Designing a nanobody against prefoldin subunit 6

The target is prefoldin subunit 6 from Dikarya, part of a chaperone complex that assists protein folding. The site combines helical surface, an exposed strand and adjoining loops. All structures and outcomes described here are computed predictions, and none has been measured.

Target sequence: MTALQAKLQAASSEYSKLQLEMSTIVEARQRLDAQHSENELVNAEFTKLTSENTVYKQIGPVLVKQEQDDAKKDVKSRLEFIASEIKRVEAQLQDVQARSDKKKQEVRRVLPVP

Starting nanobody: QVQLVESGGGLVQAGASLRLSCAASGSTSGAIVIGEGWYRQAPGKQRELVAAIEPSTGKTNYADSVKGRFTISRDRAKNMVYLQMNSLKPEDTAVYYCNFESGIGRYVIESWGQGTQVTVSS

Computed backbone of the complex, before any changes:
Amino acid sequence: MTALQAKLQAASSEYSKLQLEMSTIVEARQRLDAQHSENELVNAEFTKLTSENTVYKQIGPVLVKQEQDDAKKDVKSRLEFIASEIKRVEAQLQDVQARSDKKKQEVRRVLPVP
Amino acid sequence: QVQLVESGGGLVQAGASLRLSCAASGSTSGAIVIGEGWYRQAPGKQRELVAAIEPSTGKTNYADSVKGRFTISRDRAKNMVYLQMNSLKPEDTAVYYCNFESGIGRYVIESWGQGTQVTVSS
């Protein structure tokens, strides 16, 4: 009884910790999705640039004039970086889900069948 | 991409009034207009700011030479910017250009119209 109660408490505590970690990873994924969507809009807008347009980049409190081709390259590089970060975070989420499922099975083995 | 077309220029006598219009058309992918203004360029001179308006606050700025005589305004529903020019002087003779500044992400895109001629005879 006391040993069984200690095992149940340890498994439940670790399961709860994994749920919190999963929530943190989901929030990180959501922020990366928003950044990706924002930069996709910038990329789409840049395909419509003409010689009647001048592009500036905001760096802190100042605007710095950018060549249109350099600005286009900058946005595409940012999209590639964000996409790779999304893949990394997805792998983290899969790992935490797998660890959570394993811990859930450990709790089930400890609990008596009603 | 926003396209700008100015209209309302012409030849008038000193003391007359004119209203310039700037029609903004075209699509955006998420750019937000952060500045709208009128510039002018007389022959042999540099292009100069005449009037500007900040859409988010409604704050306006005017060149000293036009304060009290010119008024910039906007119609958000029609995507129009206006310059009411009263008490016109020969010194106001210039090509007037509409200018938009749009923000998207960490970039600002500046757009210009083709201009409309205003000529004020004495």
């Amino acid at each position: 009884m006391t040993a069984l109660q200690a095992k149940l408490q340890a498994a439940s505590s670790e399961y709860s910790k994994l749920q919190l970690e999963m929530s943190t990873i989901v929030e990180a994924r959501q922020r990366l999705d928003a950044q990706h969507s924002e930069n996709e809009l910038v990329n789409a807008e840049f395909t419509k640039l003409t010689s009647e347009n001048t592009v500036y980049k905001q760096i802190g409190p100042v605007l710095v004039k950018q060549e249109q081709d350099d600005a286009k390259k900058d946005v595409k590089s940012r999209l590639e970086f964000i996409a790779s970060e999304i893949k990394r975070v997805e792998a983290q989420l899969q790992d935490v889900q797998a660890r959570s499922d394993k811990k859930k099975q450990e709790v089930r083995r400890v609990l008596p069948v009603p | 991409q926003v396209q700008l077309v100015e209209s309302g220029g012409g030849l008038v006598q000193a003391g007359a009034s004119l209203r310039l219009s700037c029609a903004a058309s075209g699509s955006t992918s998420g750019a937000i207009v952060i500045g709208e203004g009128w510039y002018r360029q007389a022959p042999g001179k540099q292009r100069e700011l005449v009037a500007a308006i900040e859409p988010s606050t409604g704050k306006t700025n005017y060149a000293d030479s036009v304060k009290g005589r010119f008024t910039i305004s906007r119609d958000r529903a029609k995507n129009m910017v206006y310059l009411q020019m009263n008490s016109l002087k020969p010194e106001d003779t210039a090509v007037y250009y509409c200018n938009f500044e749009s923000g998207i992400g960490r970039y600002v895109i500046e757009s210009w119209g083709q201009g409309t001629q205003v000529t004020v005879s004495s």

Numbering is sequential along each chain, with no antibody scheme. At the start, the binder's CDR3 loop runs along the target strand, with R106, V108 and E110 making backbone hydrogen bonds to target Q58, Y56 and T54. Binder I104, Y107 and I109 cover a hydrophobic patch around target L41, V42, F46 and L49, while CDR1 reaches target E45 and K48. Mutations are always in the binder, and each variant is compared with the reference, the best design so far.

1. T28S+S29E+Y107W scores above the start and becomes the reference. Tryptophan gives up the tyrosine's hydrogen bond to target D74 but extends its reach to target V55, Q66 and A71, plausibly filling the surface better. In CDR1, S28 takes over from position 29 in hydrogen bonding to target E45. Either change could contribute to the gain.

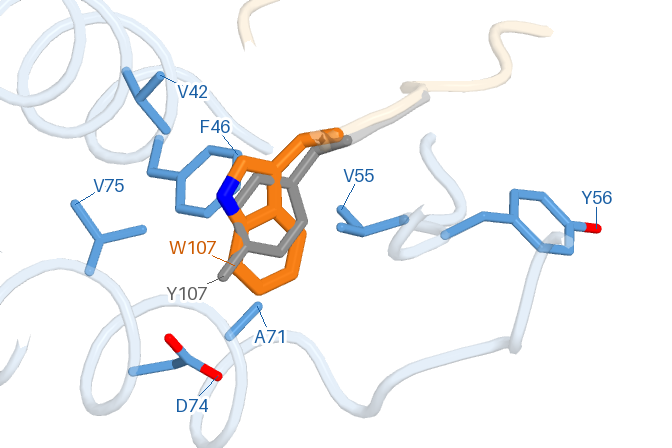
Y107W, with the old side chain gray, the new one orange, and target residues including F46, V55 and D74 blue. Throughout, dashed lines are the polar contacts of just the one model drawn; only those that persist from model to model count as bonds in the text.

2. I104L+R106N is predicted to be harmful and is dropped. Leucine touches target L41 and V42 just as isoleucine does. Asparagine keeps the backbone bond to target Q58 and avoids placing a positive charge near target K57 and R78, but loses contact with both, along with the reference's salt bridge to target D74. The cost cannot be assigned to either mutation.

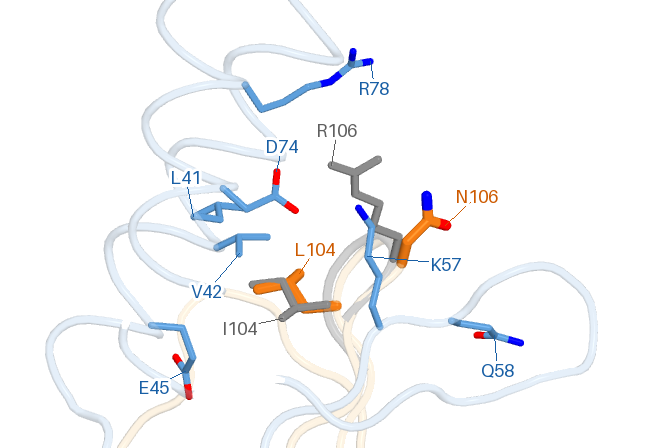
R106N and I104L with target L41, V42, K57, D74 and R78.

3. With G105N+R106S+I109L, the modelled interface deteriorates sharply. In the reference, G105 bonds through its backbone to target E38, and I109 rests against target F46 and L49. The variant cannot be placed reliably on the target, so there are no new contacts to explain the drop.

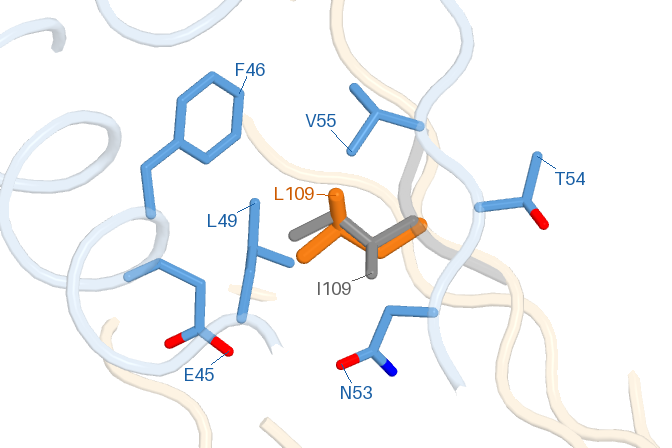
I109L beside target F46, L49 and N53.

4. I104P+W107Y+V108N scores far below the reference, and its binding mode is also unresolved. Proline restricts the backbone, tyrosine shrinks the ring over target F46 and V55, and asparagine puts a polar group where valine meets target L63. Any of these might unsettle CDR3.

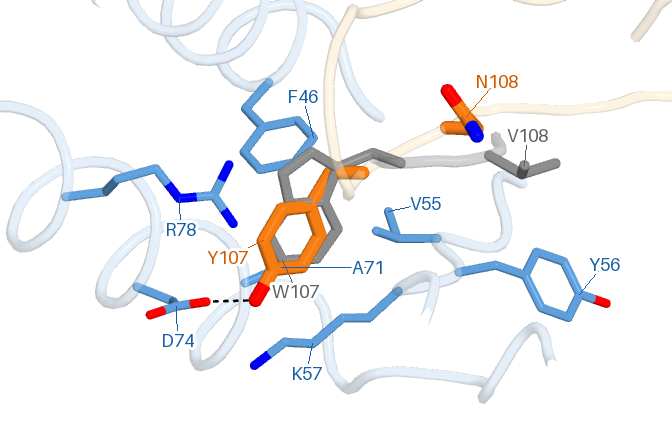
W107Y and V108N with target F46, V55, Y56 and D74.

5. For A31M+E101L the predicted effect is positive, and both mutations join the reference. Methionine reaches target E45, whereas alanine has no stable contact. Nearby, binder S28 gains a hydrogen bond to target K48, and binder E29 settles against target L41. Position 101 has no lasting target contact before or after, so any contribution from leucine is presumably indirect.

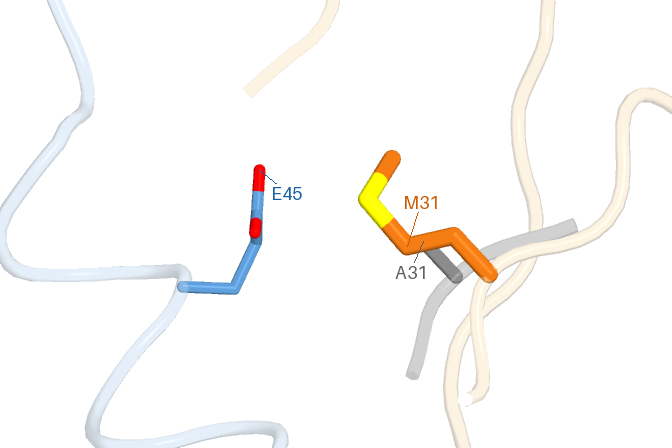
A31M next to target E45.

6. R106G+V108T underperforms in silico. The backbone bonds to target Q58 and Y56 survive, but glycine loses the arginine's contact with target K57. Threonine has much the same shape as valine and still touches target L63, though its hydroxyl may suit that hydrophobic neighbour less well. This variant does not separate the two effects.

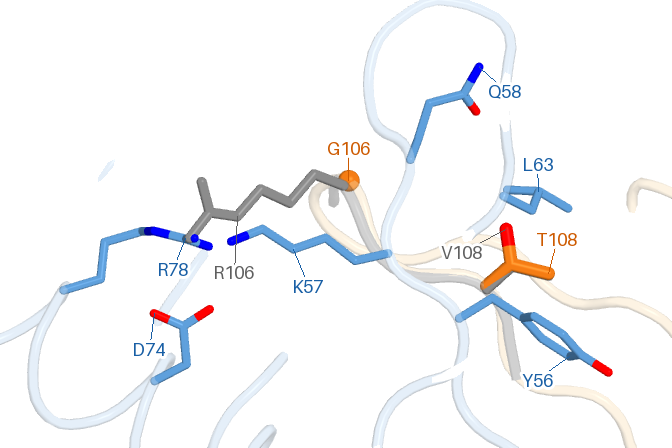
V108T and R106G with target Y56, K57, Q58 and L63.

7. E29P+M31L is predicted to be harmless, scoring about level with the reference, which is retained. Proline takes over the contact with target L41, and leucine the contact with target E45. This suggests that neither contact requires one particular side chain.

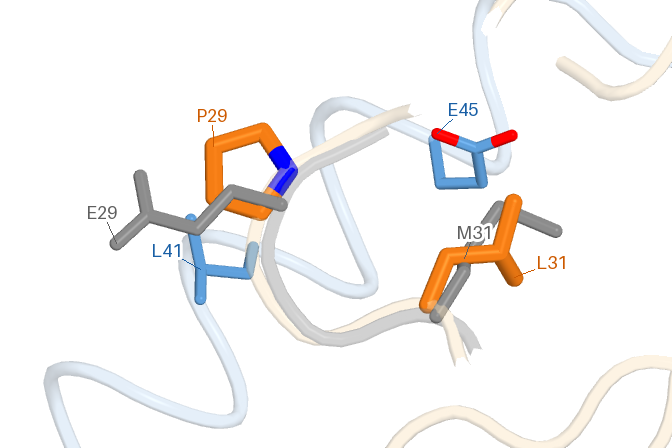
E29P and M31L beside target L41 and E45.

8. The predicted effect of G30F+R106H is strongly negative. Phenylalanine leans on target L41, which glycine only grazes, but binder E29 loses its own contact there, and hydrogen bonds from binder Q1 and S28 to target E45 and K48, respectively, disappear. The ring may be displacing its neighbours. Histidine keeps the backbone bond to target Q58 but loses contact with target K57.

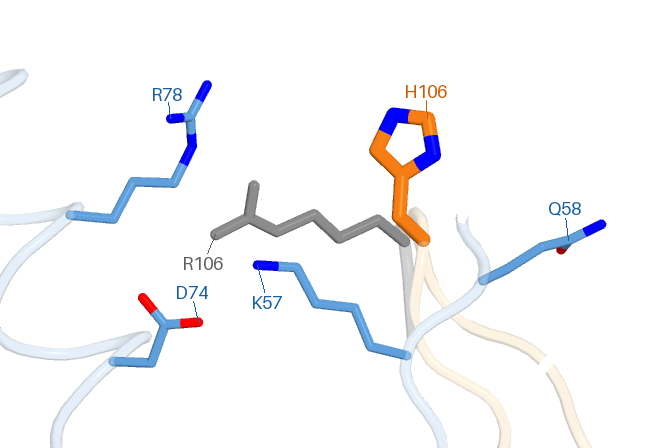
R106H among target K57, Q58, D74 and R78.

9. I104L+G105A+R106V underperforms by a wide margin in silico. L104 trades target E45 for E38, which A105 also touches, and V106 retains target K57 and Q58. These local shifts hardly explain so large a drop. Losses elsewhere may matter more: binder S28 no longer bonds to target K48, and binder E29 and W107 lose target L41 and Q66.

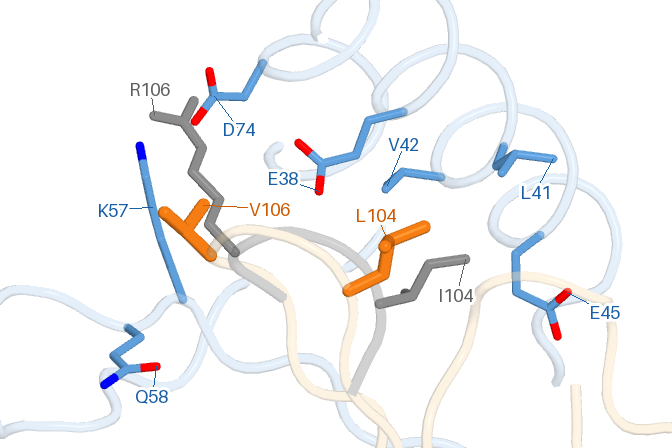
R106V and I104L with target E38, L41, V42, K57 and Q58.

10. S28T+I109F scores below the reference. Threonine only brushes target E45 and K48, where serine forms hydrogen bonds. Phenylalanine keeps target F46 and L49 and adds E45 and V55, but leaves N53, which also loses its bond to binder S111. A larger hydrophobic side chain here comes alongside a poorer polar network.

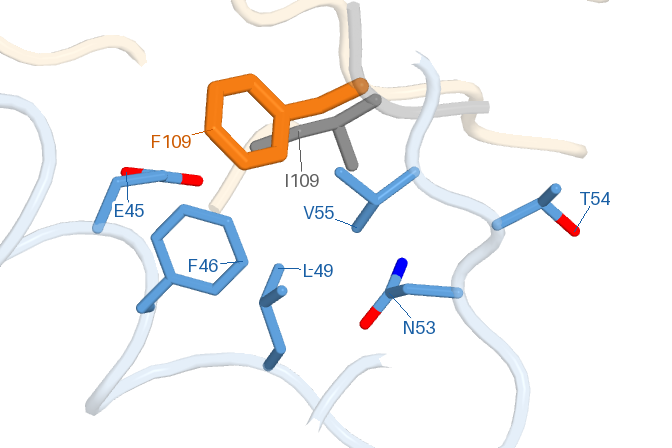
I109F with target E45, F46, L49, N53 and V55.

11. G105Q+V108W is predicted to be very harmful. Glutamine adds a hydrogen bond to target E38, and tryptophan adds one to target Q58 while preserving the valine's contacts. Against this, binder E29 and E110 lose their packing against target L41 and Y56. The contacts do not account for the size of the drop, and new hydrogen bonds alone are a poor guide to the outcome.

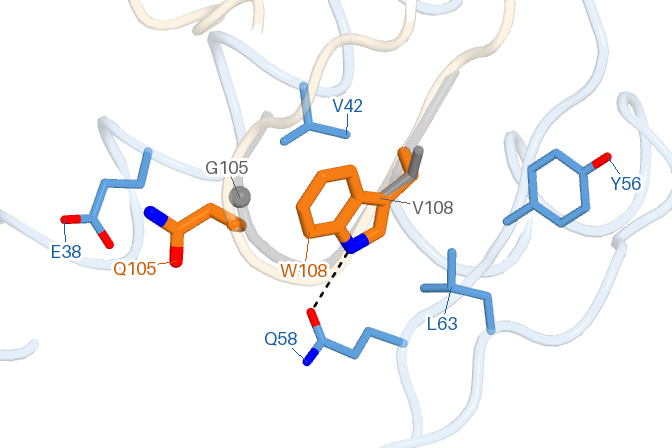
V108W and G105Q with target E38, V42, Y56, Q58 and L63.

12. S28T+G105T+E110S has a large negative predicted effect and yields no dependable model of the complex. The reference uses S28 to bond to target E45 and K48, and E110 to engage target T54 and Y56. Serine may be too short to replace that glutamate, but the cause remains open.

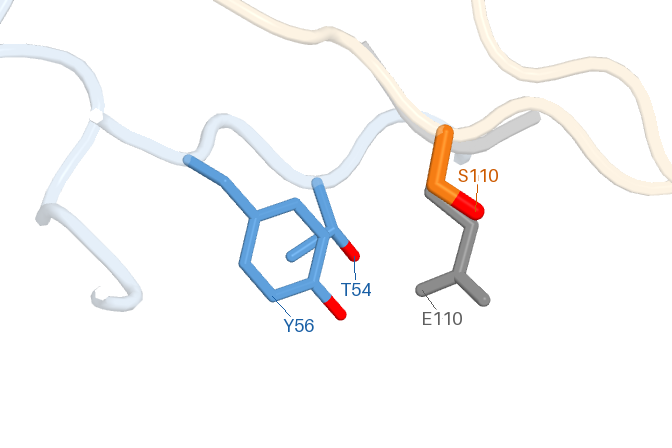
E110S beside target T54 and Y56.

13. The modelled interface deteriorates with V108R+S111K. Arginine keeps the valine's contacts and adds a hydrogen bond to target Q58, while lysine exchanges the serine's bond to target N53 for a salt bridge with target E52. Meanwhile binder Q1, S28 and E29 lose interactions with the target helix, which may outweigh those gains.

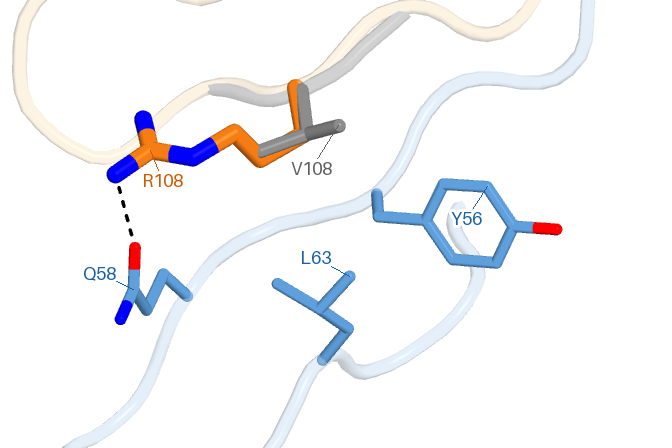
V108R with target Y56, Q58 and L63.

14. G30W+R106Y+W107L scores far below the reference, with no trustworthy placement on the target. Leucine probably cannot span the surface that W107 covers, from target V42 and F46 across to V75. The bulky new rings at positions 30 and 106 could also be responsible.

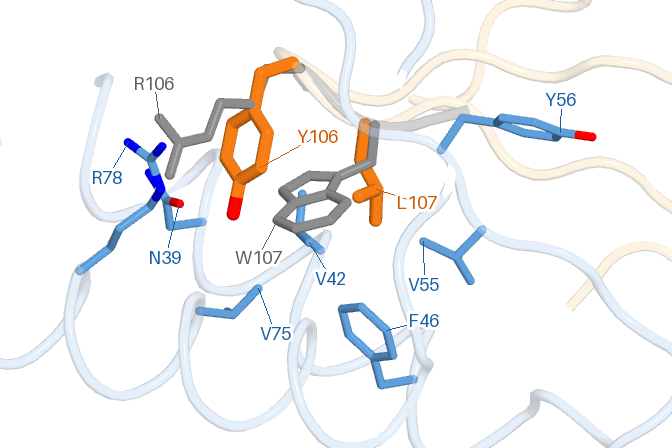
W107L and R106Y with target V42, F46, V55, V75 and R78.

15. G105Y+R106G outperforms the reference in silico and replaces it. Tyrosine lies across target E38, L41 and V42, where glycine makes little contact, although binder I104 gives up L41. G106 keeps the backbone bond to target Q58 and removes a positive charge near target K57 and R78, and binder V108 gains side-chain contact with target Y56. Since R106G also occurs in variant 6, its partner mutation appears to decide the outcome.

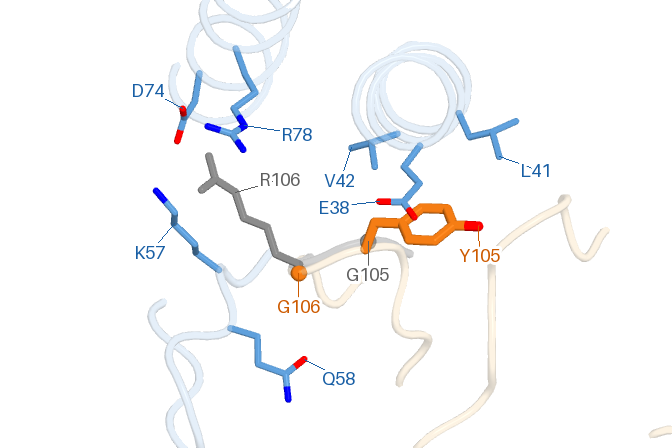
R106G and G105Y with target E38, L41, V42, K57 and R78.

16. S28G+E29D+V108I is predicted to be harmful and is not kept. D29 and I108 touch the same target residues as their predecessors. Glycine replaces the serine's hydrogen bonds to target E45 and K48 with a backbone bond to E45 alone, a plausible cost. Further along, binder E110 loses a backbone bond to target N53 as binder W112 gains one to target E52.

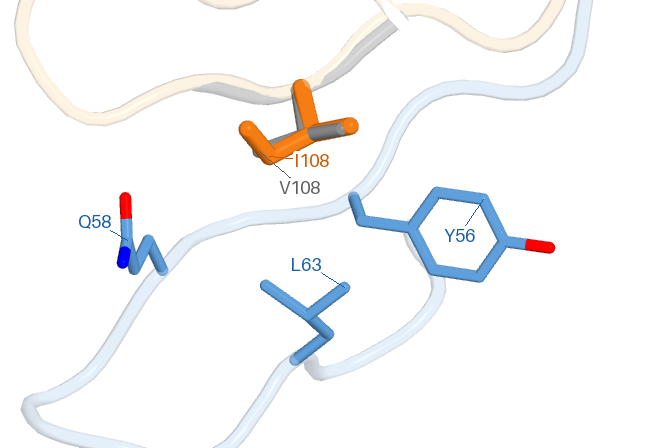
V108I beside target Y56, Q58 and L63.

The best design overall is variant 15, which carries T28S+S29E+A31M+E101L+G105Y+R106G+Y107W. It scores far above the start, and its interface is predicted with confidence.

Final nanobody: QVQLVESGGGLVQAGASLRLSCAASGSSEGMIVIGEGWYRQAPGKQRELVAAIEPSTGKTNYADSVKGRFTISRDRAKNMVYLQMNSLKPEDTAVYYCNFLSGIYGWVIESWGQGTQVTVSS

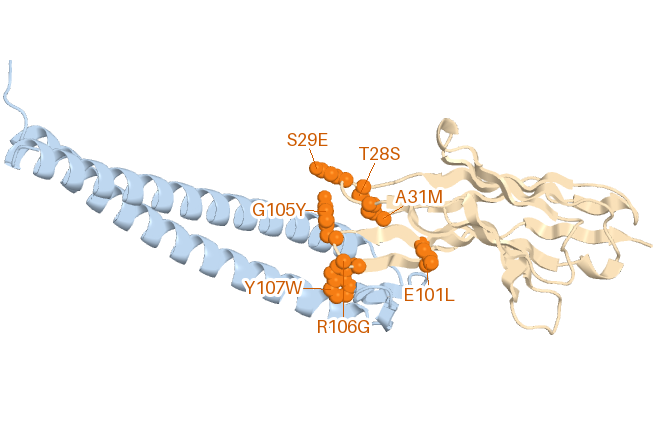
The final complex, with the target pale blue, the binder pale orange and side chains that differ from the start as orange spheres.

For this target, the predictions favor a CDR3 that pairs its backbone with the exposed strand, through binder positions 106, 108 and 110, and lays hydrophobic side chains on the adjoining helices. Tryptophan at 107 covers the broadest surface, flanked by isoleucines at 104 and 109. Tyrosine at 105 with glycine at 106 extends that coverage without placing a positive charge beside target K57 and R78. A small hydrophobic valine suits 108, as every variant replacing it scores lower, though always with other mutations present.

Around this core, the favored contacts are largely polar: binder S28 with target E45 and K48, binder E110 with target Y56, and binder S111 with target N53. Binder positions 29 and 31 appear more tolerant. The predictions disfavor combinations that shrink W107, put a large ring at 30, or gain local contacts while weakening the CDR1 hydrogen bonds to the helix.